User: The target is arsenate reductase from Pseudomonadota.

Target sequence: MITIYHNPRCSKSRETLALVQAASERLGEPVEIVEYLKEPPSLATLRQLHTMLGVPVREMLRDNEAPYADLGLADPGLTEAELLAAVADNPILLQRPVVVRNRRAAIGRPPENVAPLLA

Starting minibinder: SQAEKAVGLAEKEIKRAKKAIKAGPTDDDIVRIRLIIKVGKLAAKQAKRMVKEGAPNQKKLKYLIRELKRLVKELEKLLKEALRALQ

The predicted pose of the binder on its target:
């Protein structure tokens, strides 16, 4: 199973989905497409993504969206758990796309960052 | 404004926190309450800075600061209640 947290309006998300779909055909593995703006990931799911990504939570955040400024998320006094809670309540904040395979994850920015997962 | 948005967020979280406490709060509910307390405190601090620097709408800013202080105190009370109920 290859899971992609997808935004169809985002070109990098569409490009990454194309890589995932080609890999699915080659590997014989199904693809799960999660449109996270329609089906927001839970805080528990976001914690799992963070663990698999192995990057600071701020790399999972989009800092150019209105909720980022509205909630004052630039404040260094916010914990990683609190930042993930902000993403759970404001899914537009999630950096996209996120690809998950075999308990590993990568952010497809650029899209080729997911290639090691798809090998 | 940031202060007005923070008031709305705090009011929403007060309602959500009361429901969660009644139903048996989770660790995730605690994290969310802590986030909104920090959001409210930051917004109040920013509004106080704007008042000190002579921003327009002084009366509205001072009202929002007072409301944020009240709402944050209520959230801090609910946080303690949620922590006790979590045990």
């Amino acid at each position: 199973m290859i899971t992609i947290y997808h935004n169809p309006r985002c070109s990098k998300s569409r490009e990454t989905l194309a890589l995932v779909q080609a890999a699915s055909e080659r590997l014989g593995e199904p693809v799960e497409i999660v449109e996270y703006l329609k089906e927001p990931p839970s805080l528990a799911t976001l914690r799992q993504l963070h663990t698999m990504l192995g990057v600071p939570v701020r790399e999972m955040l989009r800092d150019n969206e209105a909720p980022y400024a509205d909630l004052g998320l630039a404040d260094p006094g916010l914990t990683e758990a609190e930042l993930l809670a902000a993403v759970a309540d404001n899914p537009i904040l999630l950096q996209r796309p996120v690809v998950v395979r075999n308990r590993r994850a990568a952010i497809g920015r650029p899209p080729e960052n997911v290639a090691p997962l798809l090998a | 404004s940031q202060a007005e948005k923070a008031v709305g967020l705090a009011e929403k979280e007060i309602k959500r926190a009361k429901k969660a406490i009644k139903a048996g709060p989770t660790d995730d509910d605690i994290v969310r309450i802590r986030l909104i307390i920090k959001v409210g405190k930051l917004a109040a601090k920013q509004a106080k800075r704007m008042v000190k620097e002579g921003a327009p709408n002084q009366k509205k800013l001072k009202y929002l600061i007072r409301e944020l202080k009240r709402l944050v105190k209520e959230l801090e009370k609910l946080l303690k209640e949620a922590l006790r109920a979590l045990q």

Advisor: All structures and binding outcomes here are model predictions, not laboratory measurements.

User: How does the first trial, p.Asp28Ser with p.Val31Asp in the binder's second helix, fare?

Advisor: It is predicted to be very damaging. Originally, Asp28 forms a salt bridge with target Arg47, and Val31 rests against target Ala81 and Glu82. The variant cannot be placed reliably, so repulsion between the new aspartate and Glu82 is only a possibility.

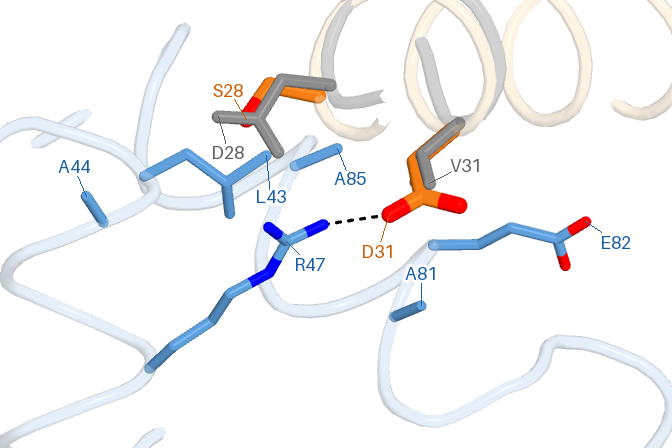
The substitutions p.Asp28Ser and p.Val31Asp, old side chains gray and new orange, with target Arg47, Ala81 and Glu82 in blue. Each close-up shows one of several predicted models, with close polar atoms joined by dashes; the description keeps to bonds found in a majority of the models.

User: And p.Asp28Ser alone?

Advisor: The model finds it much less likely to bind. Serine still touches target Leu43 but loses the bridge to Arg47, which seems to matter in this background. The starting design remains the parent sequence.

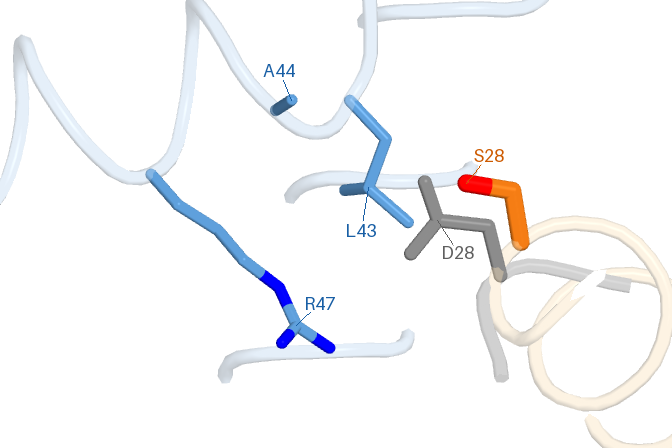
The substitution p.Asp28Ser with target Leu43 and Arg47.

User: What about p.Lys5Arg in the first helix?

Advisor: It is predicted to be very harmful. Arginine keeps lysine's salt bridge with target Asp70, and binder Leu42 gains contact with target Asp75, so the contacts do not explain the drop.

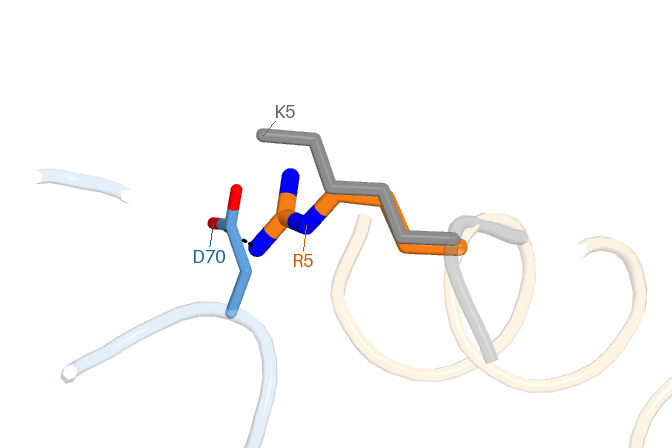
The substitution p.Lys5Arg with target Asp70.

User: And p.Gln2Arg, in the same helix?

Advisor: This is predicted to be helpful, and the variant becomes the parent sequence. Like glutamine, arginine only grazes the target around Asp70, while binder Leu42 shifts from target Gly72 to Asp75. A positive charge may suit this acidic neighborhood.

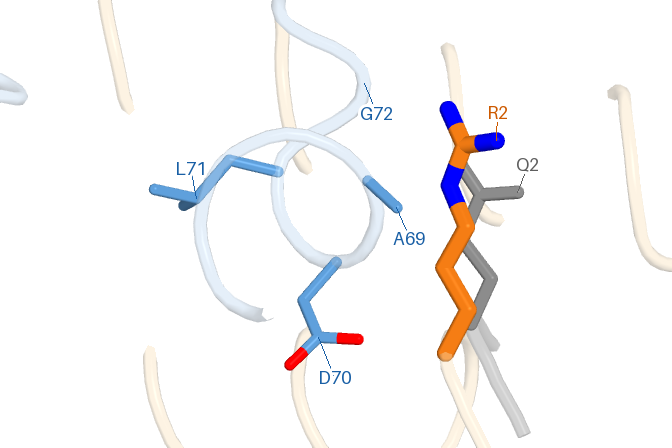
The substitution p.Gln2Arg with target Ala69 through Gly72.

User: What comes of p.Val31Ile with p.Asn57Gly?

Advisor: The pair is predicted to be advantageous and is carried forward. The larger isoleucine keeps target Ala81 and Glu82 and also reaches Leu43. Binder position 57, in a loop, has no stable target contact before or after. Neither substitution can be credited separately.

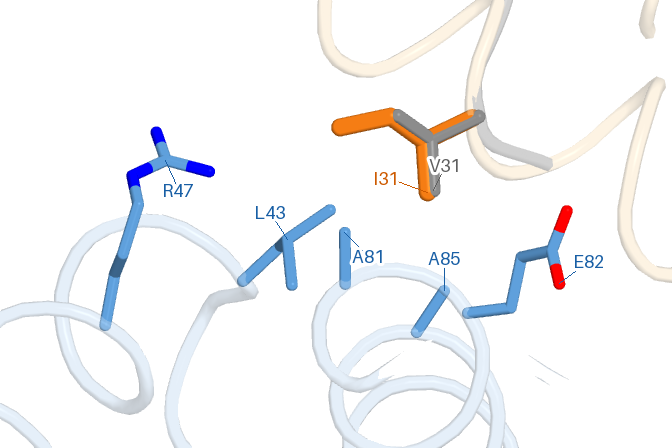
The substitution p.Val31Ile with target Leu43, Ala81 and Glu82.

User: How about p.Asp28Ser, p.Ile31Ala and p.Lys48Glu together?

Advisor: By the model, this variant is more likely to bind, and it becomes the parent sequence. Ser28 gives up the bridge to target Arg47, Ala31 merely brushes the target, and position 48 in the second helix still makes no lasting contact. However, binder Arg2 gains a salt bridge with target Asp75, and binder Arg32 meets target Asp89. These gains may offset the losses, though the responsible substitution is unknown.

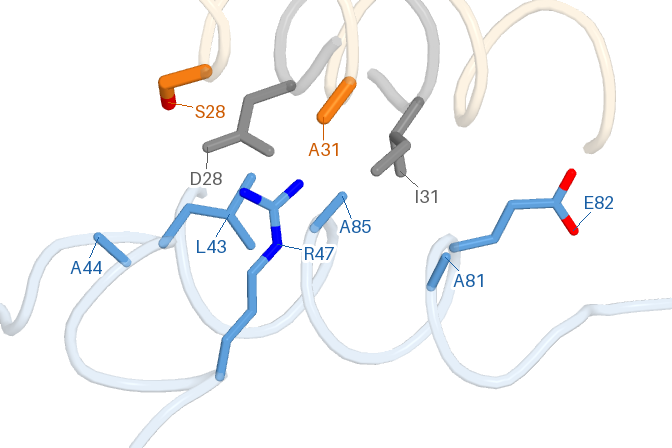
The substitutions p.Asp28Ser and p.Ile31Ala with target Leu43, Arg47 and Ala85.

User: What do p.Leu9Phe and p.Val39Ala do?

Advisor: Together they are predicted to be very damaging. Both positions, one on each interface helix, still touch target Leu71, and phenylalanine adds Asp70. But binder Arg2 loses target Asp75, binder Leu35 loses target Ala85, and binder Glu13 approaches the like-charged target Asp89. Reshaping the packing around Leu71 may shift the binder unfavorably.

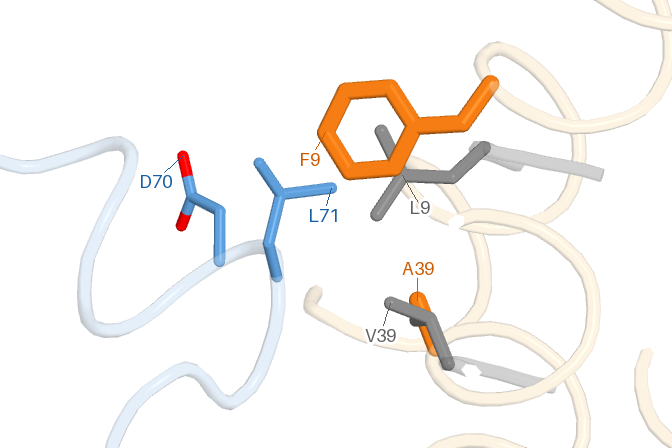
The substitutions p.Leu9Phe and p.Val39Ala with target Asp70 and Leu71.

User: And p.Lys38Arg in the second helix?

Advisor: It is predicted to be harmful. Like lysine, arginine hydrogen-bonds to the target's Gly77 backbone, lies against Leu78 and pairs with Glu82. Binder Leu42 loses target Gly77, perhaps because the bulkier charged group needs more room beside this loop.

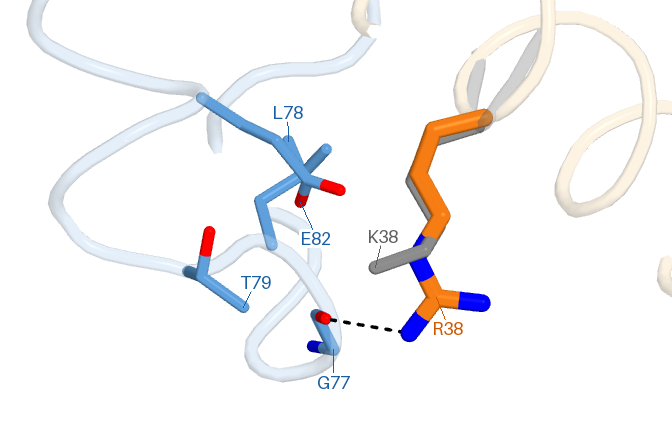
The substitution p.Lys38Arg with target Gly77, Leu78 and Glu82.

User: What happens with p.Val39Gly?

Advisor: Binding becomes much less likely, by the model, which finds no dependable arrangement. Glycine removes the side chain that meets target Leu71 and may also loosen the helix.

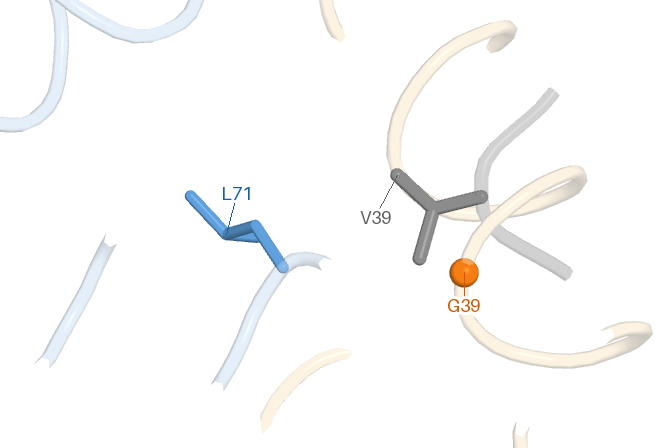
The substitution p.Val39Gly with target Leu71.

User: How does p.Arg2Lys fare?

Advisor: It is predicted to be damaging. Lysine keeps the charge but not the bridge to target Asp75, and binder Leu42 loses target Gly77. Arginine's longer reach and broader charged group probably matter here.

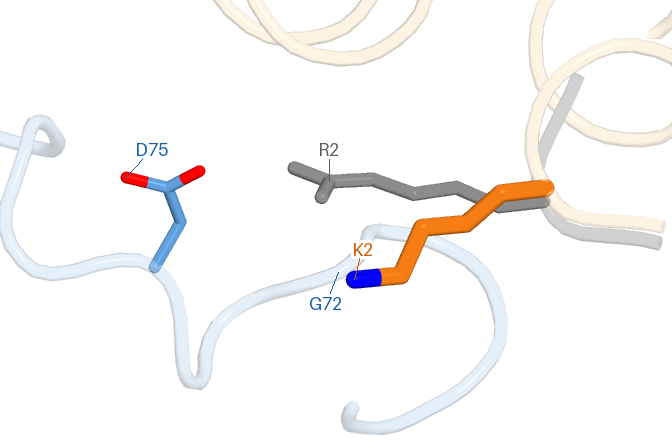
The substitution p.Arg2Lys with target Gly72 and Asp75.

User: And the trial of p.Lys38Tyr?

Advisor: It is predicted to be very harmful, leaving no trustworthy model of the complex. Tyrosine cannot replace lysine's salt bridge with target Glu82, and its ring may fit poorly beside the target loop.

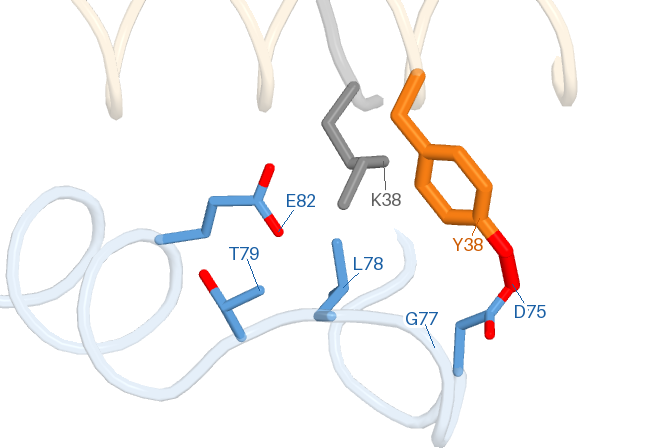
The substitution p.Lys38Tyr with target Gly77, Leu78 and Glu82.

User: What if p.Lys38Arg comes with p.Val39Gln?

Advisor: The model rates the pair far less likely to bind and cannot settle its position. Arginine alone costs less, which suggests that polar glutamine is a poor replacement for valine against hydrophobic target Leu71.

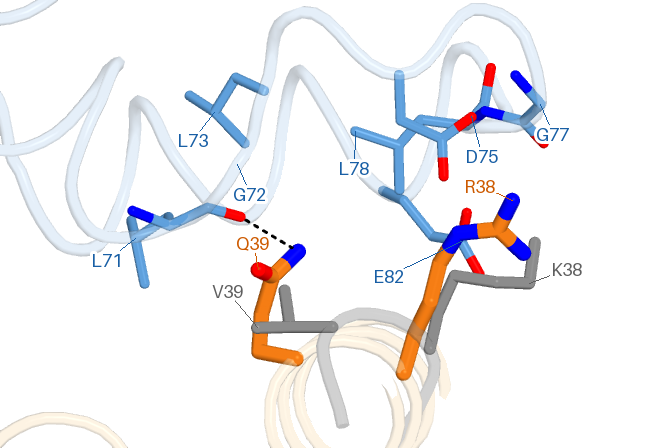
The substitutions p.Lys38Arg and p.Val39Gln with target Leu71, Gly77 and Glu82.

User: What about p.Arg16His, p.Arg32Tyr and p.Lys38His?

Advisor: The combination is predicted to be very damaging. In the first helix, His16 loses arginine's bridge to target Asp89, although Tyr32 in the second gains a hydrogen bond to it. His38 trades the bridge to target Glu82 for a hydrogen bond and releases the Gly77 backbone. Losing three positive charges against an acidic surface is a plausible cause, but their effects are not separated.

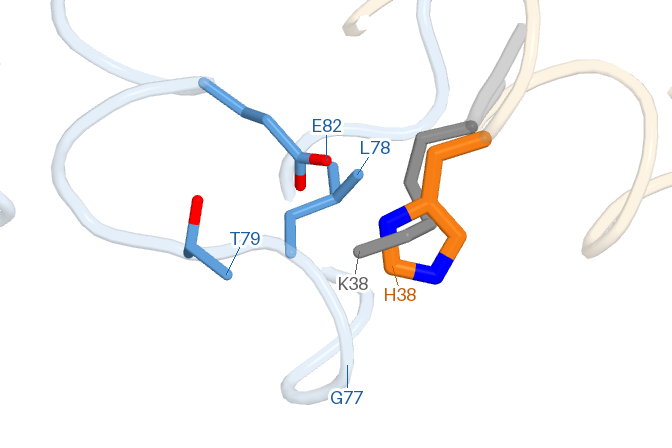
The substitution p.Lys38His with target Gly77, Leu78 and Glu82.

User: And p.Arg2Pro?

Advisor: The model makes it less likely to bind. As with lysine, the bridge to target Asp75 disappears and binder Leu42 leaves target Gly77, so losing arginine may matter more than gaining proline.

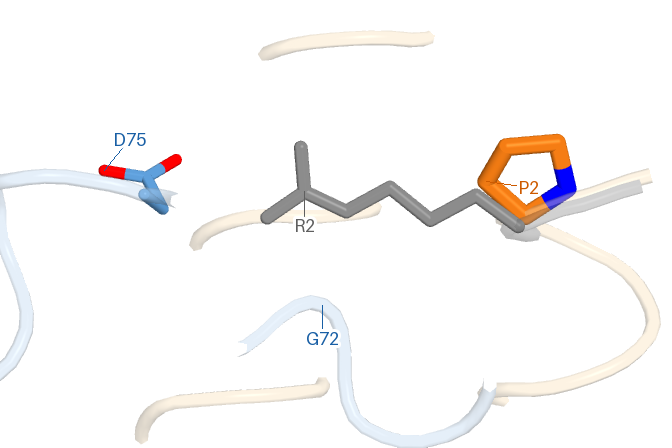
The substitution p.Arg2Pro with target Gly72 and Asp75.

User: What does p.Leu42Lys do in the second helix?

Advisor: It is predicted to be very harmful. Leucine nestles against target Asp75, Gly77 and Leu78, whereas lysine only forms a salt bridge with Asp75. Binder Arg2 loses that same partner, and binder Arg32 loses target Asp89. Despite new contacts from binder Ser28, Ala31 and Arg34, exchanging nonpolar packing for a competing charge seems costly.

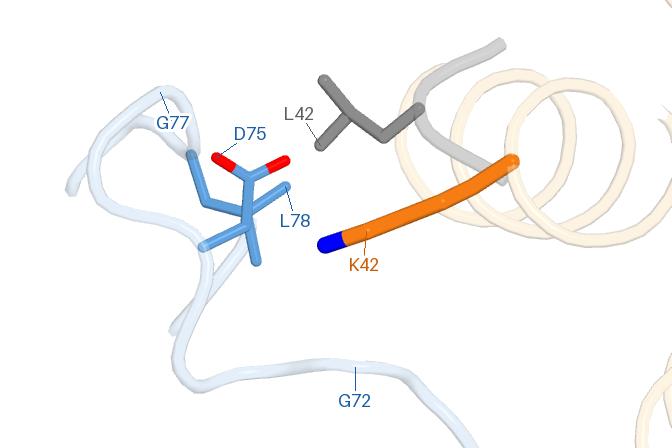
The substitution p.Leu42Lys with target Asp75, Gly77 and Leu78.

User: How about p.Leu35Met with p.Leu42Glu?

Advisor: This pair is predicted to be very damaging, and its placement is uncertain. In the parent sequence, Leu35 sits against target Glu82, Ala85 and Ala86. Methionine may fit there less well, and glutamate may repel target Asp75; either or both could be responsible.

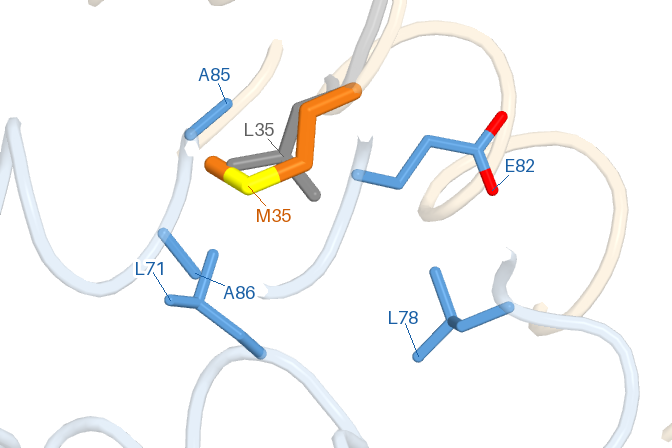
The substitution p.Leu35Met, overlaid on the parent sequence's pose, with target Glu82, Ala85 and Ala86.

User: And p.Leu35Ser?

Advisor: By the model, it is much less likely to bind, with no convincing docked position. Small, polar serine probably cannot cover target Ala85 and Ala86 as leucine does.

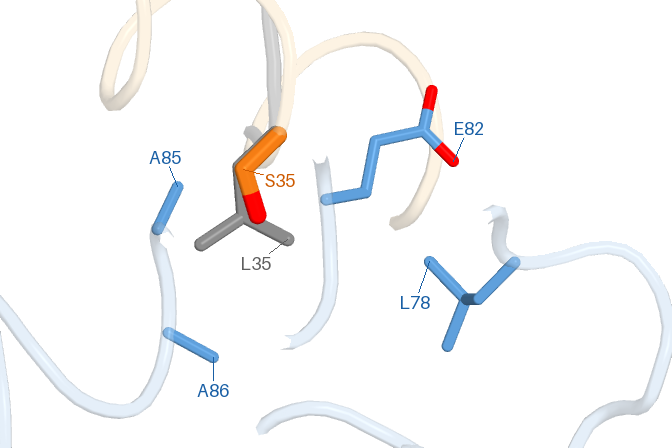
The substitution p.Leu35Ser, overlaid on the parent sequence's pose, with target Glu82, Ala85 and Ala86.

User: What follows from p.Lys5Met, p.Leu9Pro and p.Leu42Ile?

Advisor: They are predicted to be very harmful together. Met5 touches target Asp70 without lysine's salt bridge, Pro9 still meets target Leu71 but may distort the first helix, and Ile42 keeps target Asp75 and Leu78 while losing Gly77. No single cause is isolated.

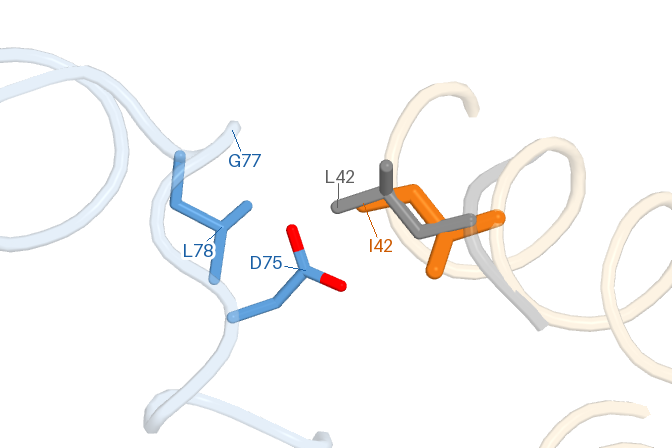
The substitution p.Leu42Ile with target Asp75, Gly77 and Leu78.

User: Which design is best overall?

Advisor: It is the parent sequence from the sixth trial, predicted to be far more likely to bind than the start. It carries p.Gln2Arg, p.Asp28Ser, p.Val31Ala, p.Lys48Glu and p.Asn57Gly, and its interface is modelled with confidence.

Final sequence: SRAEKAVGLAEKEIKRAKKAIKAGPTDSDIARIRLIIKVGKLAAKQAERMVKEGAPGQKKLKYLIRELKRLVKELEKLLKEALRALQ

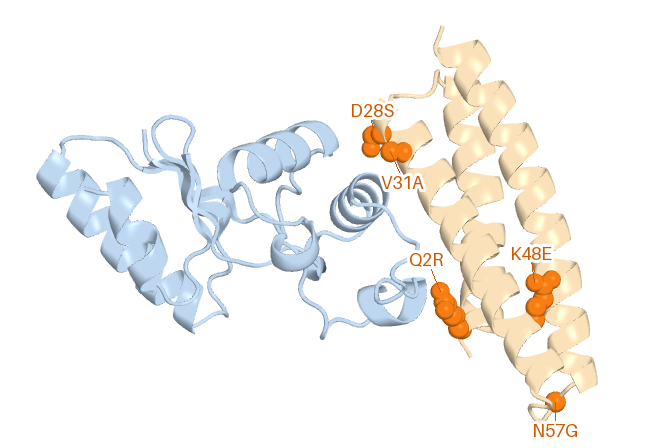
The final complex, target pale blue and binder pale orange, with side chains that differ from the start as orange spheres.

User: What does this target want from a binder?

Advisor: The predictions favor a nonpolar center ringed by positive charges. Binder Leu9 and Val39 meet target Leu71, binder Leu35 covers target Ala85 and Ala86, and binder Leu42 lies along the target loop at Asp75, Gly77 and Leu78. Around them, binder Arg2, Lys5, Arg16 and Lys38 pair with target Asp75, Asp70, Asp89 and Glu82, respectively. Target Arg47 takes an acidic partner, binder Asp28 at the start and Asp27 in the final design.

Shape appears to count alongside charge, since the model prefers arginine at binder position 2 but lysine at 5 and 38. It disfavors shrinking Leu35 or Val39, putting polar or charged residues in the center, and removing the charge at 38. Small residues at 28 and 31 are supported only in combination, so a substitution is best judged in its own background.